# Nanobody variants against an NTF2 family protein

Target, a nuclear transport factor 2 family protein from Pseudomonadota (possibly one domain of it): MPINVLAVAEQFSAAITSLDADAVAQLYTDDLVVQSNASNDTQTKDQNIAMLRVIFGIESEHGYHDIERIPTPDGFVQIHTFKPVFTDGSSGGEARVCMVAQVRDGKICRLREFLDGAQVGVFWSRVAEASKSA

Starting binder, a nanobody (VHH) of 120 residues: QVQLQESGGGLVQPGGSLRLSCAASGSKSAYDPPGWYRQTPGNQRELVATISNDGRIKYADSLKGRFTISRENAENTVYLQMNSLKPEDTAIYYCKYEILRWSGTIDEYWGQGTQVTVSS

The two are predicted to dock like this:
Amino acid sequence: MPINVLAVAEQFSAAITSLDADAVAQLYTDDLVVQSNASNDTQTKDQNIAMLRVIFGIESEHGYHDIERIPTPDGFVQIHTFKPVFTDGSSGGEARVCMVAQVRDGKICRLREFLDGAQVGVFWSRVAEASKSA
Amino acid sequence: QVQLQESGGGLVQPGGSLRLSCAASGSKSAYDPPGWYRQTPGNQRELVATISNDGRIKYADSLKGRFTISRENAENTVYLQMNSLKPEDTAIYYCKYEILRWSGTIDEYWGQGTQVTVSS
Repeated sequence: MPINVLAVAEQFSAAITSLDADAVAQLYTDDLVVQSNASNDTQTKDQNIAMLRVIFGIESEHGYHDIERIPTPDGFVQIHTFKPVFTDGSSGGEARVCMVAQVRDGKICRLREFLDGAQVGVFWSRVAEASKSA
Repeated sequence: QVQLQESGGGLVQPGGSLRLSCAASGSKSAYDPPGWYRQTPGNQRELVATISNDGRIKYADSLKGRFTISRENAENTVYLQMNSLKPEDTAIYYCKYEILRWSGTIDEYWGQGTQVTVSS
């Protein structure tokens, strides 16, 4: 297994938890597709980054905890606990998340998320609220 | 597509009570549950109440205490209990549901409205 896919996973998590949307964007291919079991829609790279800018604007902590990683032939699987904290100090909920990523040329080209969305409904309610203000 | 069906409106005397219902179907989002708005002729719709997925409730300041929003577990139905009704509560009451799409767009869905008339 190429060791560099786990380095991509580490860089991605570091960019996310640093609340740095520009750093995250550098880890994506231009043709990135993001999917989640909590939505029937997909995201392009630009749509994902725009949403991350809204998210990072209301967070003091993105909160990836208890990270487990499994390399795959073309990427990685990451399992973590997502526990966001807002700038007012309140919790955005807590969910166990499984991400399945495909990596091409050292960048993520496909990202699939699996989680119980009800556990982070507070988080998404705040994101929706912030999106209306932007 | 989300579809919203309001019911429970009608004619009531001052001091009376009504319970409005909003049944939602086709919802793909657990993020933005229905809220209630009302509109009088010549005016914009104004907020009455919302209830979020985490149970956070917002009321219009002037209506707090007389109106209670609630939701039925697993039924996709939101209720507005209106007590101590006054003639100024006469309006069309609308249910609204907002969905944050994965694209980042917020889609708004409105019901058809239900008339509440408070008069002697």

Both chains are numbered sequentially as shown, so the binder numbers are not from an antibody numbering scheme. Every structure and outcome on this page was computed: a structure prediction model's interface score, not a laboratory assay, decided whether a variant counted as better or worse.

The target site combined three kinds of surface. A strand (V34, Q35, S36) ran into a polar loop (N37 to Q43) that carried one acid, D41. Beside them were helical residues: Q47 and M51, and a stretch from G121 to K132 that offered W124, V127 and A128 as greasy surface, S125 as a polar spot, and R126 and K132 as positive charges.

In the starting pose, CDR3 did most of the work. The binder's L100 sat against the target's M51, W124, V127 and A128, its W102 covered the polar loop, its R101 paired with D41, and its E98 paired with K132. I106 rested on A128 and K132. From CDR1, Y31 touched G121 and W124, and its backbone hydrogen-bonded to S125. From CDR2, D54 lay against V122, while R56 sat close to R126, a residue of the same charge.

Each variant below was built on the running best at that point and compared with it.

## 1. A30->M

If you make A30->M in this binder, predicted binding to the target goes up. M30 joined the running best.

Position 30 is in CDR1. A30 had no steady contact with the target. M30 packed against the target's W124, and its backbone hydrogen-bonded to the backbone of A38. The binder shifted as a whole: K28 now reached the loop at N37, A38 and N40, while Y31 lost its backbone bond to S125 and R56 moved away from R126. A likely reason for the gain is that a longer, greasy side chain gave W124 a partner that alanine was too small to provide.

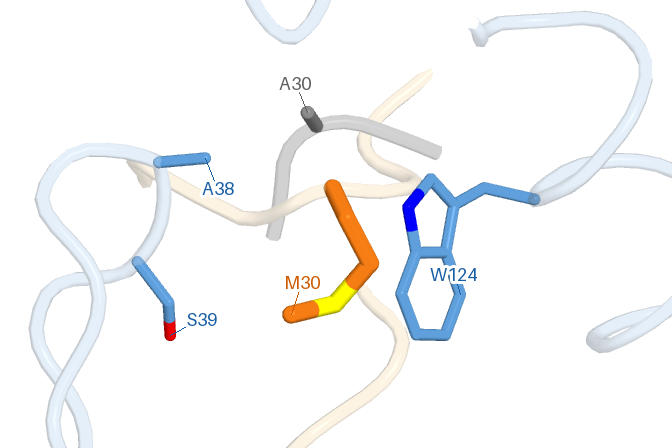
Close-up of A30->M, with the old side chain gray, the new one orange and the target's A38, S39 and W124 blue; the old binder is laid onto the new pose. Only one of the repeated predictions is pictured each time, with dashes for its possible hydrogen bonds; the description keeps to bonds found in a majority of the models.

## 2. Y31->F/W102->F

Introduced into the running best, Y31->F/W102->F produced a loss in predicted binding to the target. Neither substitution was kept.

Y31 in CDR1 had packed on the target's S125 and A128; F31 only grazed S125. In CDR3, F102 still covered much of the loop and picked up V34, Q35 and T42, but it lost M51 and one of two backbone hydrogen bonds, the one to D41. Both substitutions gave up a polar group on an aromatic ring, which may suit this partly polar surface less well. The pair was tested together, so the loss cannot be assigned to either position.

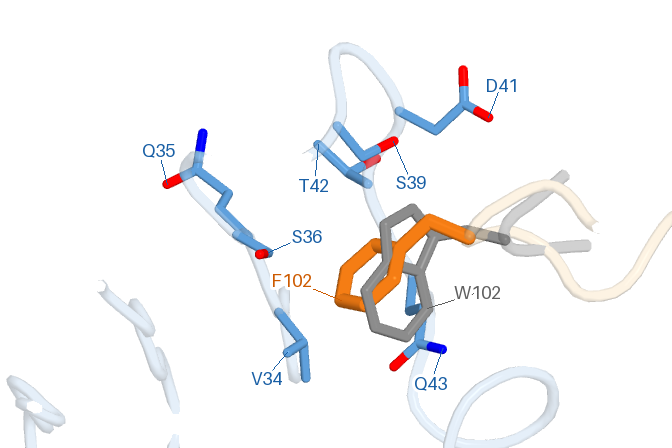
Close-up of W102->F, with the target's V34, Q35, S36, S39, D41, T42 and Q43.

## 3. S27->D/K28->Q

If S27->D/K28->Q is introduced, the predicted verdict for binding is impairment. The running best stayed as it was.

Both residues are in CDR1, beside the target's polar loop. S27 had barely met N40, and D27 met nothing steadily. K28 had contributed more: its side chain bonded to the backbone of N37 and packed on A38, and its backbone bonded to N40. Q28 kept none of this. Further along, R101 lost its salt bridge with D41. The pair removed a positive charge and added a negative one near a loop that carries an acid, a plausible reason for the loss, though the two effects were not separated.

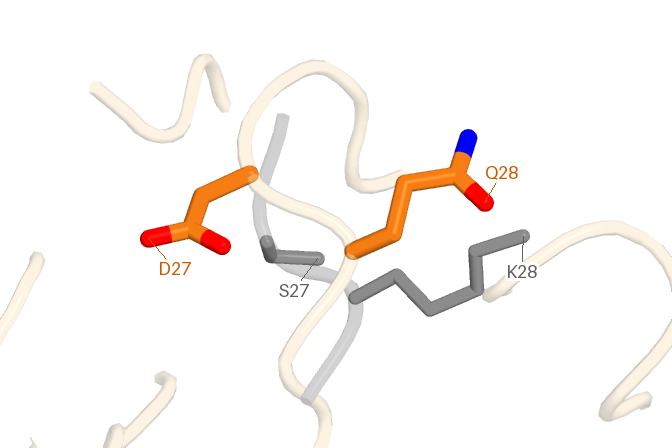
Close-up of S27->D/K28->Q, with the old binder laid onto the new pose and no target residue near enough to be drawn.

## 4. L100->I/R101->S

If you make L100->I/R101->S in this binder, predicted binding to the target goes down, and by a large margin. Neither substitution was carried forward.

These neighbours lie in the middle of CDR3. In the running best, L100 packed on the target's W124 and R101 formed a salt bridge with D41. The variant's placement was too uncertain for its new contacts to be read. Serine has no charge with which to pair with D41, so losing that salt bridge probably contributed. How much the change from leucine to isoleucine mattered is unknown.

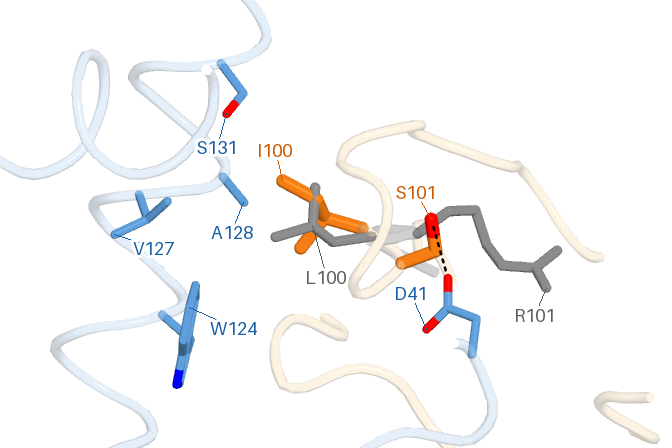
Close-up of L100->I/R101->S, with the target's D41, W124, V127, A128 and S131.

## 5. M30->F/N53->S

Introduced into the running best, M30->F/N53->S produced a loss in predicted binding to the target. M30 and N53 remained.

F30 lay against the target's A38 and W124, so it still had a greasy partner, but the backbone bond to A38 was gone. In CDR2, N53 had only brushed S125, whereas S53 gained hydrogen bonds to S125 and to the backbone of G121. Elsewhere, K28 lost its side-chain bond to N37 and its backbone-to-backbone bond with N40. The local contacts alone do not explain the result; the weakened CDR1 hold on the loop may be part of it.

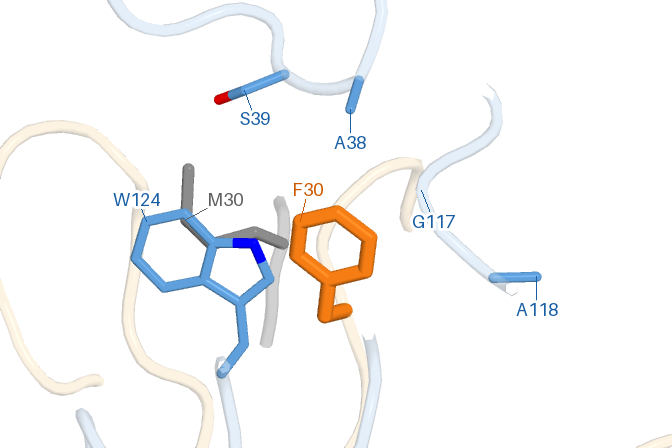
Close-up of M30->F, with the target's A38, S39, G117, A118 and W124.

## 6. S29->Y/W102->K

If S29->Y/W102->K is introduced, the predicted verdict for binding is impairment. The running best was unchanged.

S29 in CDR1 had bonded through its backbone to the backbone of the target's A38. Y29 lost that bond and packed on A38 and G117 instead. In CDR3, K102 kept both backbone bonds, to D41 and Q43, but no longer packed on S36 or M51. Replacing a broad aromatic ring with a flexible charged chain probably gave poorer cover here, even with D41 close by. Position 29 changed too, so this remains a shared result.

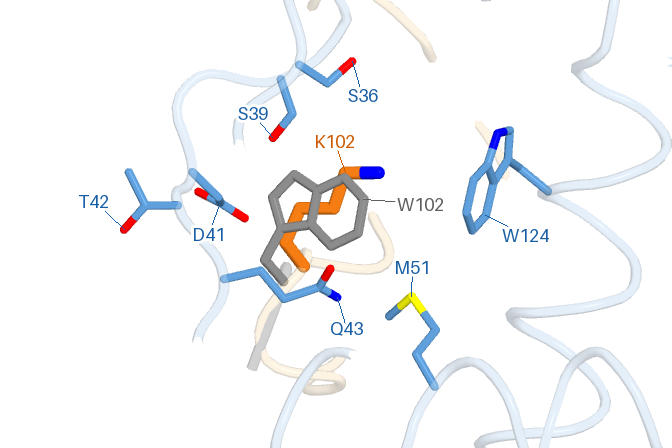
Close-up of W102->K, with the target's S36, S39, D41, T42, Q43, M51 and W124.

## 7. Y31->W

If you make Y31->W in this binder, predicted binding to the target goes down. Y31 stayed.

This substitution was tested alone, so the loss belongs to position 31. Y31 had packed on the target's S125 and A128. W31 was larger but made only loose contact with W124, S125 and A128. Nearby, K28 lost its bond to N37, its packing on A38 and its backbone-to-backbone bond with N40. The bulkier ring probably fitted less well between the helix and the loop. R56 gained a salt bridge with E129, which did not make up the difference.

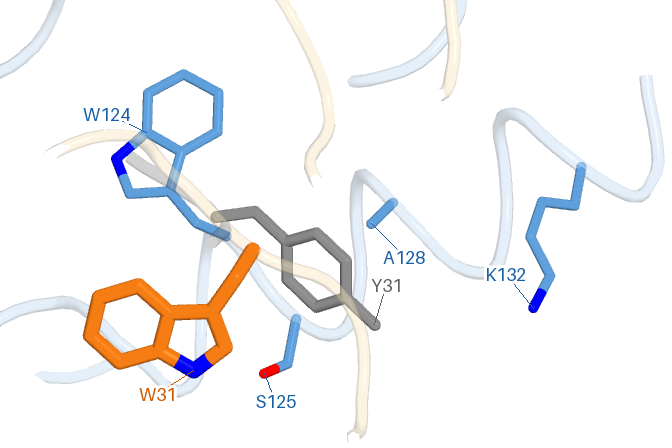
Close-up of Y31->W, with the target's W124, S125, A128 and K132.

## 8. D54->E/E108->D

Introduced into the running best, D54->E/E108->D produced a gain in predicted binding to the target. Both substitutions were carried forward.

D54 in CDR2 had packed on the target's V122. E54 formed a hydrogen bond to S125 instead. The extra length of glutamate, with the same charge, probably allowed that reach. Position 108, late in CDR3, had no steady target contact before or after. The contacts therefore point to position 54, but this variant does not separate the two.

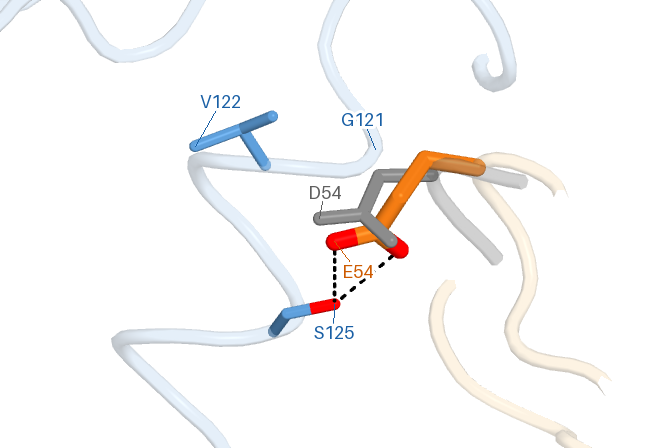
Close-up of D54->E, with the target's G121, V122 and S125.

## 9. S27->T/W102->Y

If S27->T/W102->Y is introduced, the predicted verdict for binding is improvement. T27 and Y102 joined the running best.

Residue 27 only grazed the target's N40, as serine and as threonine. The larger change was in CDR3. W102 had spread over S36, S39, D41, T42, Q43, M51 and W124. Y102 gave up S36, S39 and W124, gained V34 and Q35, and kept both backbone bonds, to D41 and Q43. Tyrosine joins an aromatic face to a polar hydroxyl, which may suit a patch that is part greasy and part polar. The two substitutions came together, so the credit stays undivided.

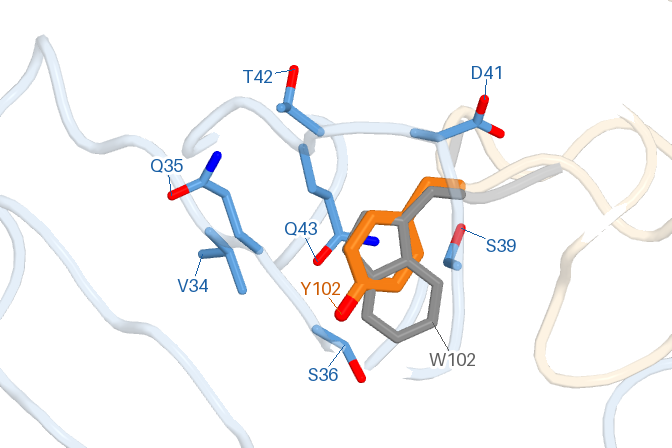
Close-up of W102->Y, with the target's V34, Q35, S36, S39, D41, T42 and Q43.

## 10. S52->A/E54->D

If you make S52->A/E54->D in this binder, predicted binding to the target goes down, and steeply. S52 and E54 were retained.

Both positions are in CDR2. S52 had no steady target contact, and A52 merely brushed S125. E54 had packed on V122 and hydrogen-bonded to S125; D54 kept the packing but lost the bond. In CDR1, the backbone bonds from K28 to N40 and from M30 to A38 also disappeared. Aspartate's shorter reach is a likely factor, though this pair cannot isolate it.

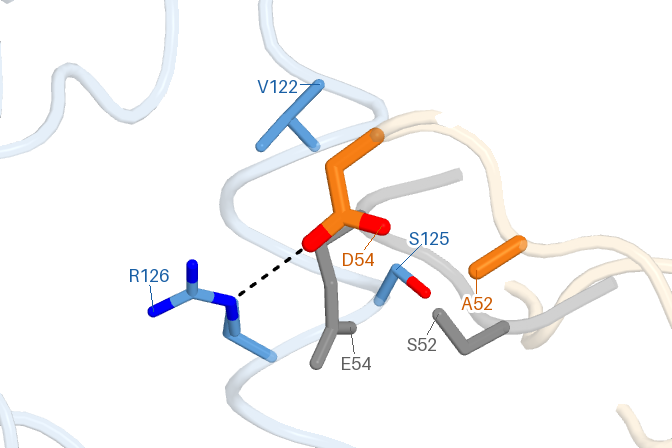
Close-up of S52->A/E54->D, with the target's V122, S125 and R126 and the old binder laid onto the new pose.

## 11. E54->D

Introduced into the running best, E54->D produced a large loss in predicted binding to the target. E54 stayed in place.

Here the substitution stood alone. D54 still packed on the target's V122, but the hydrogen bond to S125 was gone. N53 lost its bond to the backbone of G121, and M30 lost its packing on A38. Since charge was unchanged, the likely problem is length: aspartate is one carbon shorter. This also fits the idea that residue 54 drove much of the gain when glutamate first came in, although D108 was never tested by itself.

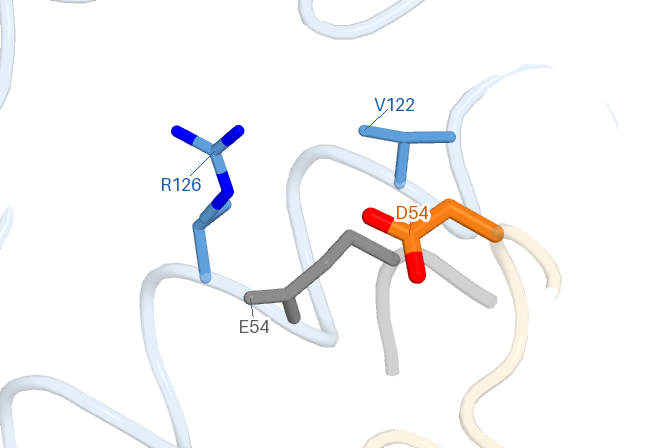
Close-up of E54->D, with the target's V122 and R126 and the old binder laid onto the new pose.

## 12. L100->F

If L100->F is introduced, the predicted verdict for binding is impairment. L100 was kept.

L100 had packed on the target's M51 and W124. F100 touched those and also V127, A128 and S131, so it made wider contact at its own position. The costs appeared elsewhere: S29 lost its backbone bond to A38, and N53 lost its bond to the backbone of G121. The larger ring may have been accommodated only by disturbing CDR1 and CDR2.

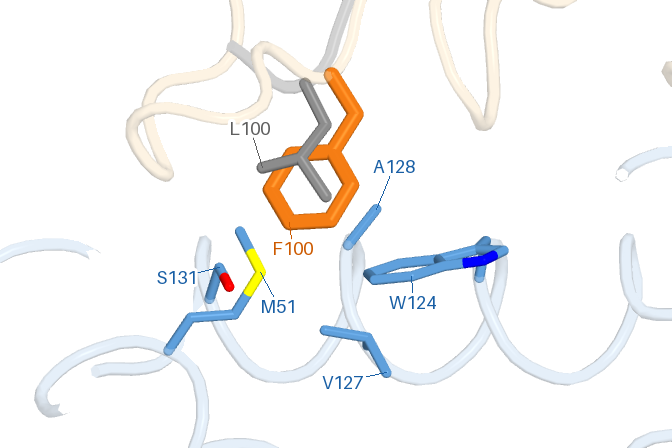
Close-up of L100->F, with the target's M51, W124, V127, A128 and S131.

## 13. E54->D/I99->V

If you make E54->D/I99->V in this binder, predicted binding to the target goes down by a large margin. The running best kept E54 and I99.

D54 again packed on the target's V122 without the hydrogen bond to S125. Residue 99 in CDR3 had no steady target contact as isoleucine or as valine. The shorter acid is enough to account for a large loss, as it caused one alone in this same background. Any separate effect of I99->V cannot be seen.

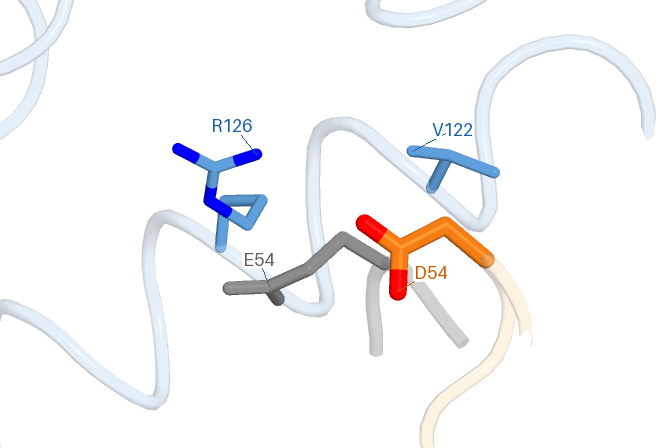
Close-up of E54->D, with the target's V122 and R126 and the old binder laid onto the new pose.

## 14. E54->D/T105->V

Introduced into the running best, E54->D/T105->V produced a large loss in predicted binding to the target. Neither substitution was kept.

The change at position 54 was the familiar one: V122 still covered, S125 no longer bonded. T105 in CDR3 made no steady target contact, and neither did V105. Y102 gained packing on S36, without rescuing the variant. The lost reach of residue 54 is again the likeliest reason, with the contribution of V105 unknown.

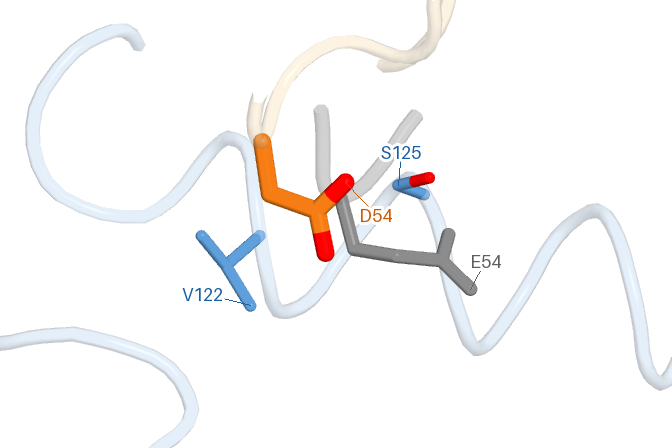
Close-up of E54->D, with the target's V122 and S125 and the old binder laid onto the new pose.

## 15. L100->G/R101->M

If L100->G/R101->M is introduced, the predicted verdict for binding is severe impairment. L100 and R101 stayed.

L100 had packed on the target's M51 and W124, and R101 had held D41 through a salt bridge. The model could not place the variant reliably, so no new contacts can be described. Glycine has no side chain to cover the greasy surface, and methionine has no charge to offer D41. Either loss could matter, and the pair does not rank them.

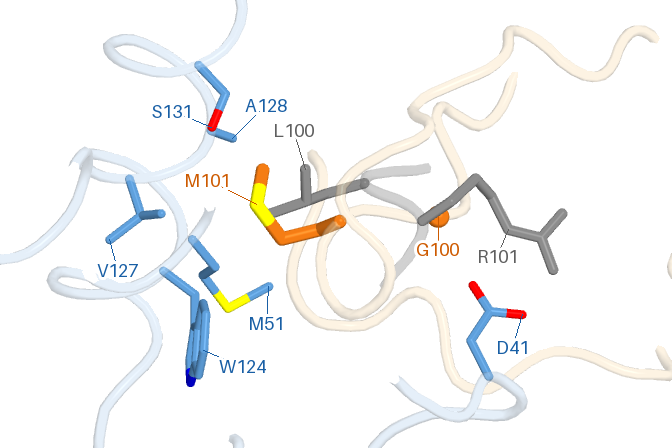
Close-up of L100->G/R101->M, with the target's D41, M51, W124, V127, A128 and S131.

## 16. R56->S

If you make R56->S in this binder, predicted binding to the target stays put. With no gain, R56 was left in the running best.

R56 in CDR2 had no steady target contact in the running best, and S56 had none either. M30 lost its packing on A38, with no clear effect on the outcome. Exchanging a long, charged side chain for a small polar one probably changed little because the residue was not part of the working interface.

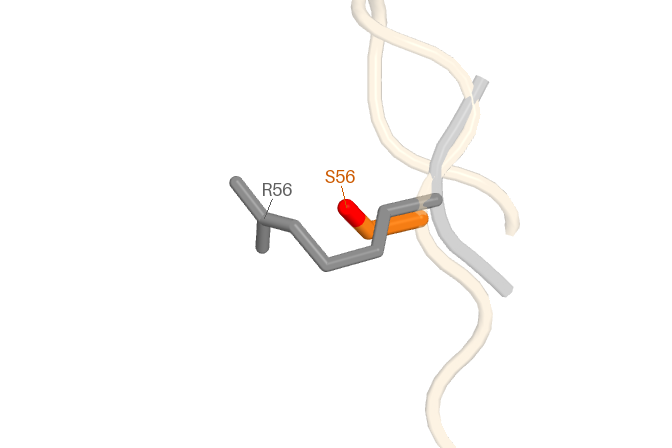
Close-up of R56->S, with no target residue near enough to be drawn.

## The final design

The overall best was the design carrying A30->M, D54->E, E108->D, S27->T and W102->Y. It was predicted to bind far better than the starting binder, and its modelled interface was moderately confident.

Final binder: QVQLQESGGGLVQPGGSLRLSCAASGTKSMYDPPGWYRQTPGNQRELVATISNEGRIKYADSLKGRFTISRENAENTVYLQMNSLKPEDTAIYYCKYEILRYSGTIDDYWGQGTQVTVSS

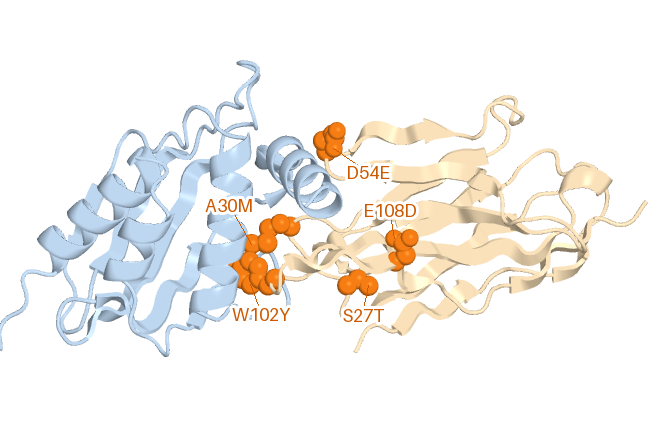
The whole final complex, with the target pale blue, the binder pale orange and the side chains that differ from the start shown as orange spheres.

## What this target wants from a binder

The predictions favor a binder that holds the polar loop and the helix around W124 at the same time.

Position 54 gives the clearest lesson. It wants glutamate, long enough to bond to the target's S125 while covering V122. Aspartate lost heavily each time it replaced glutamate, including once alone.

Position 100 wants leucine against M51 and W124. Phenylalanine lost by itself despite touching more of the target; isoleucine and glycine lost too, but alongside changes at R101. That arginine is best kept for its salt bridge with D41, though its own share was never isolated.

Position 102 favors a broad aromatic residue over the loop. Tyrosine is the best choice so far, while phenylalanine and lysine came out worse, all in paired variants. At position 30, methionine against W124 clearly beat alanine; phenylalanine lost in a pair. Position 31 favors tyrosine: tryptophan lost alone, and phenylalanine lost in a pair.

K28 is worth keeping for its hold on N37 to N40, and an added acid beside it is best avoided, though those two changes were only tested together. E98 and I106, which meet K132 and A128, were never varied. Position 56 looks free to change.

Finally, extra contact is a poor guide by itself. Bulkier side chains at positions 31 and 100 were predicted to cost binding, apparently by disturbing contacts elsewhere.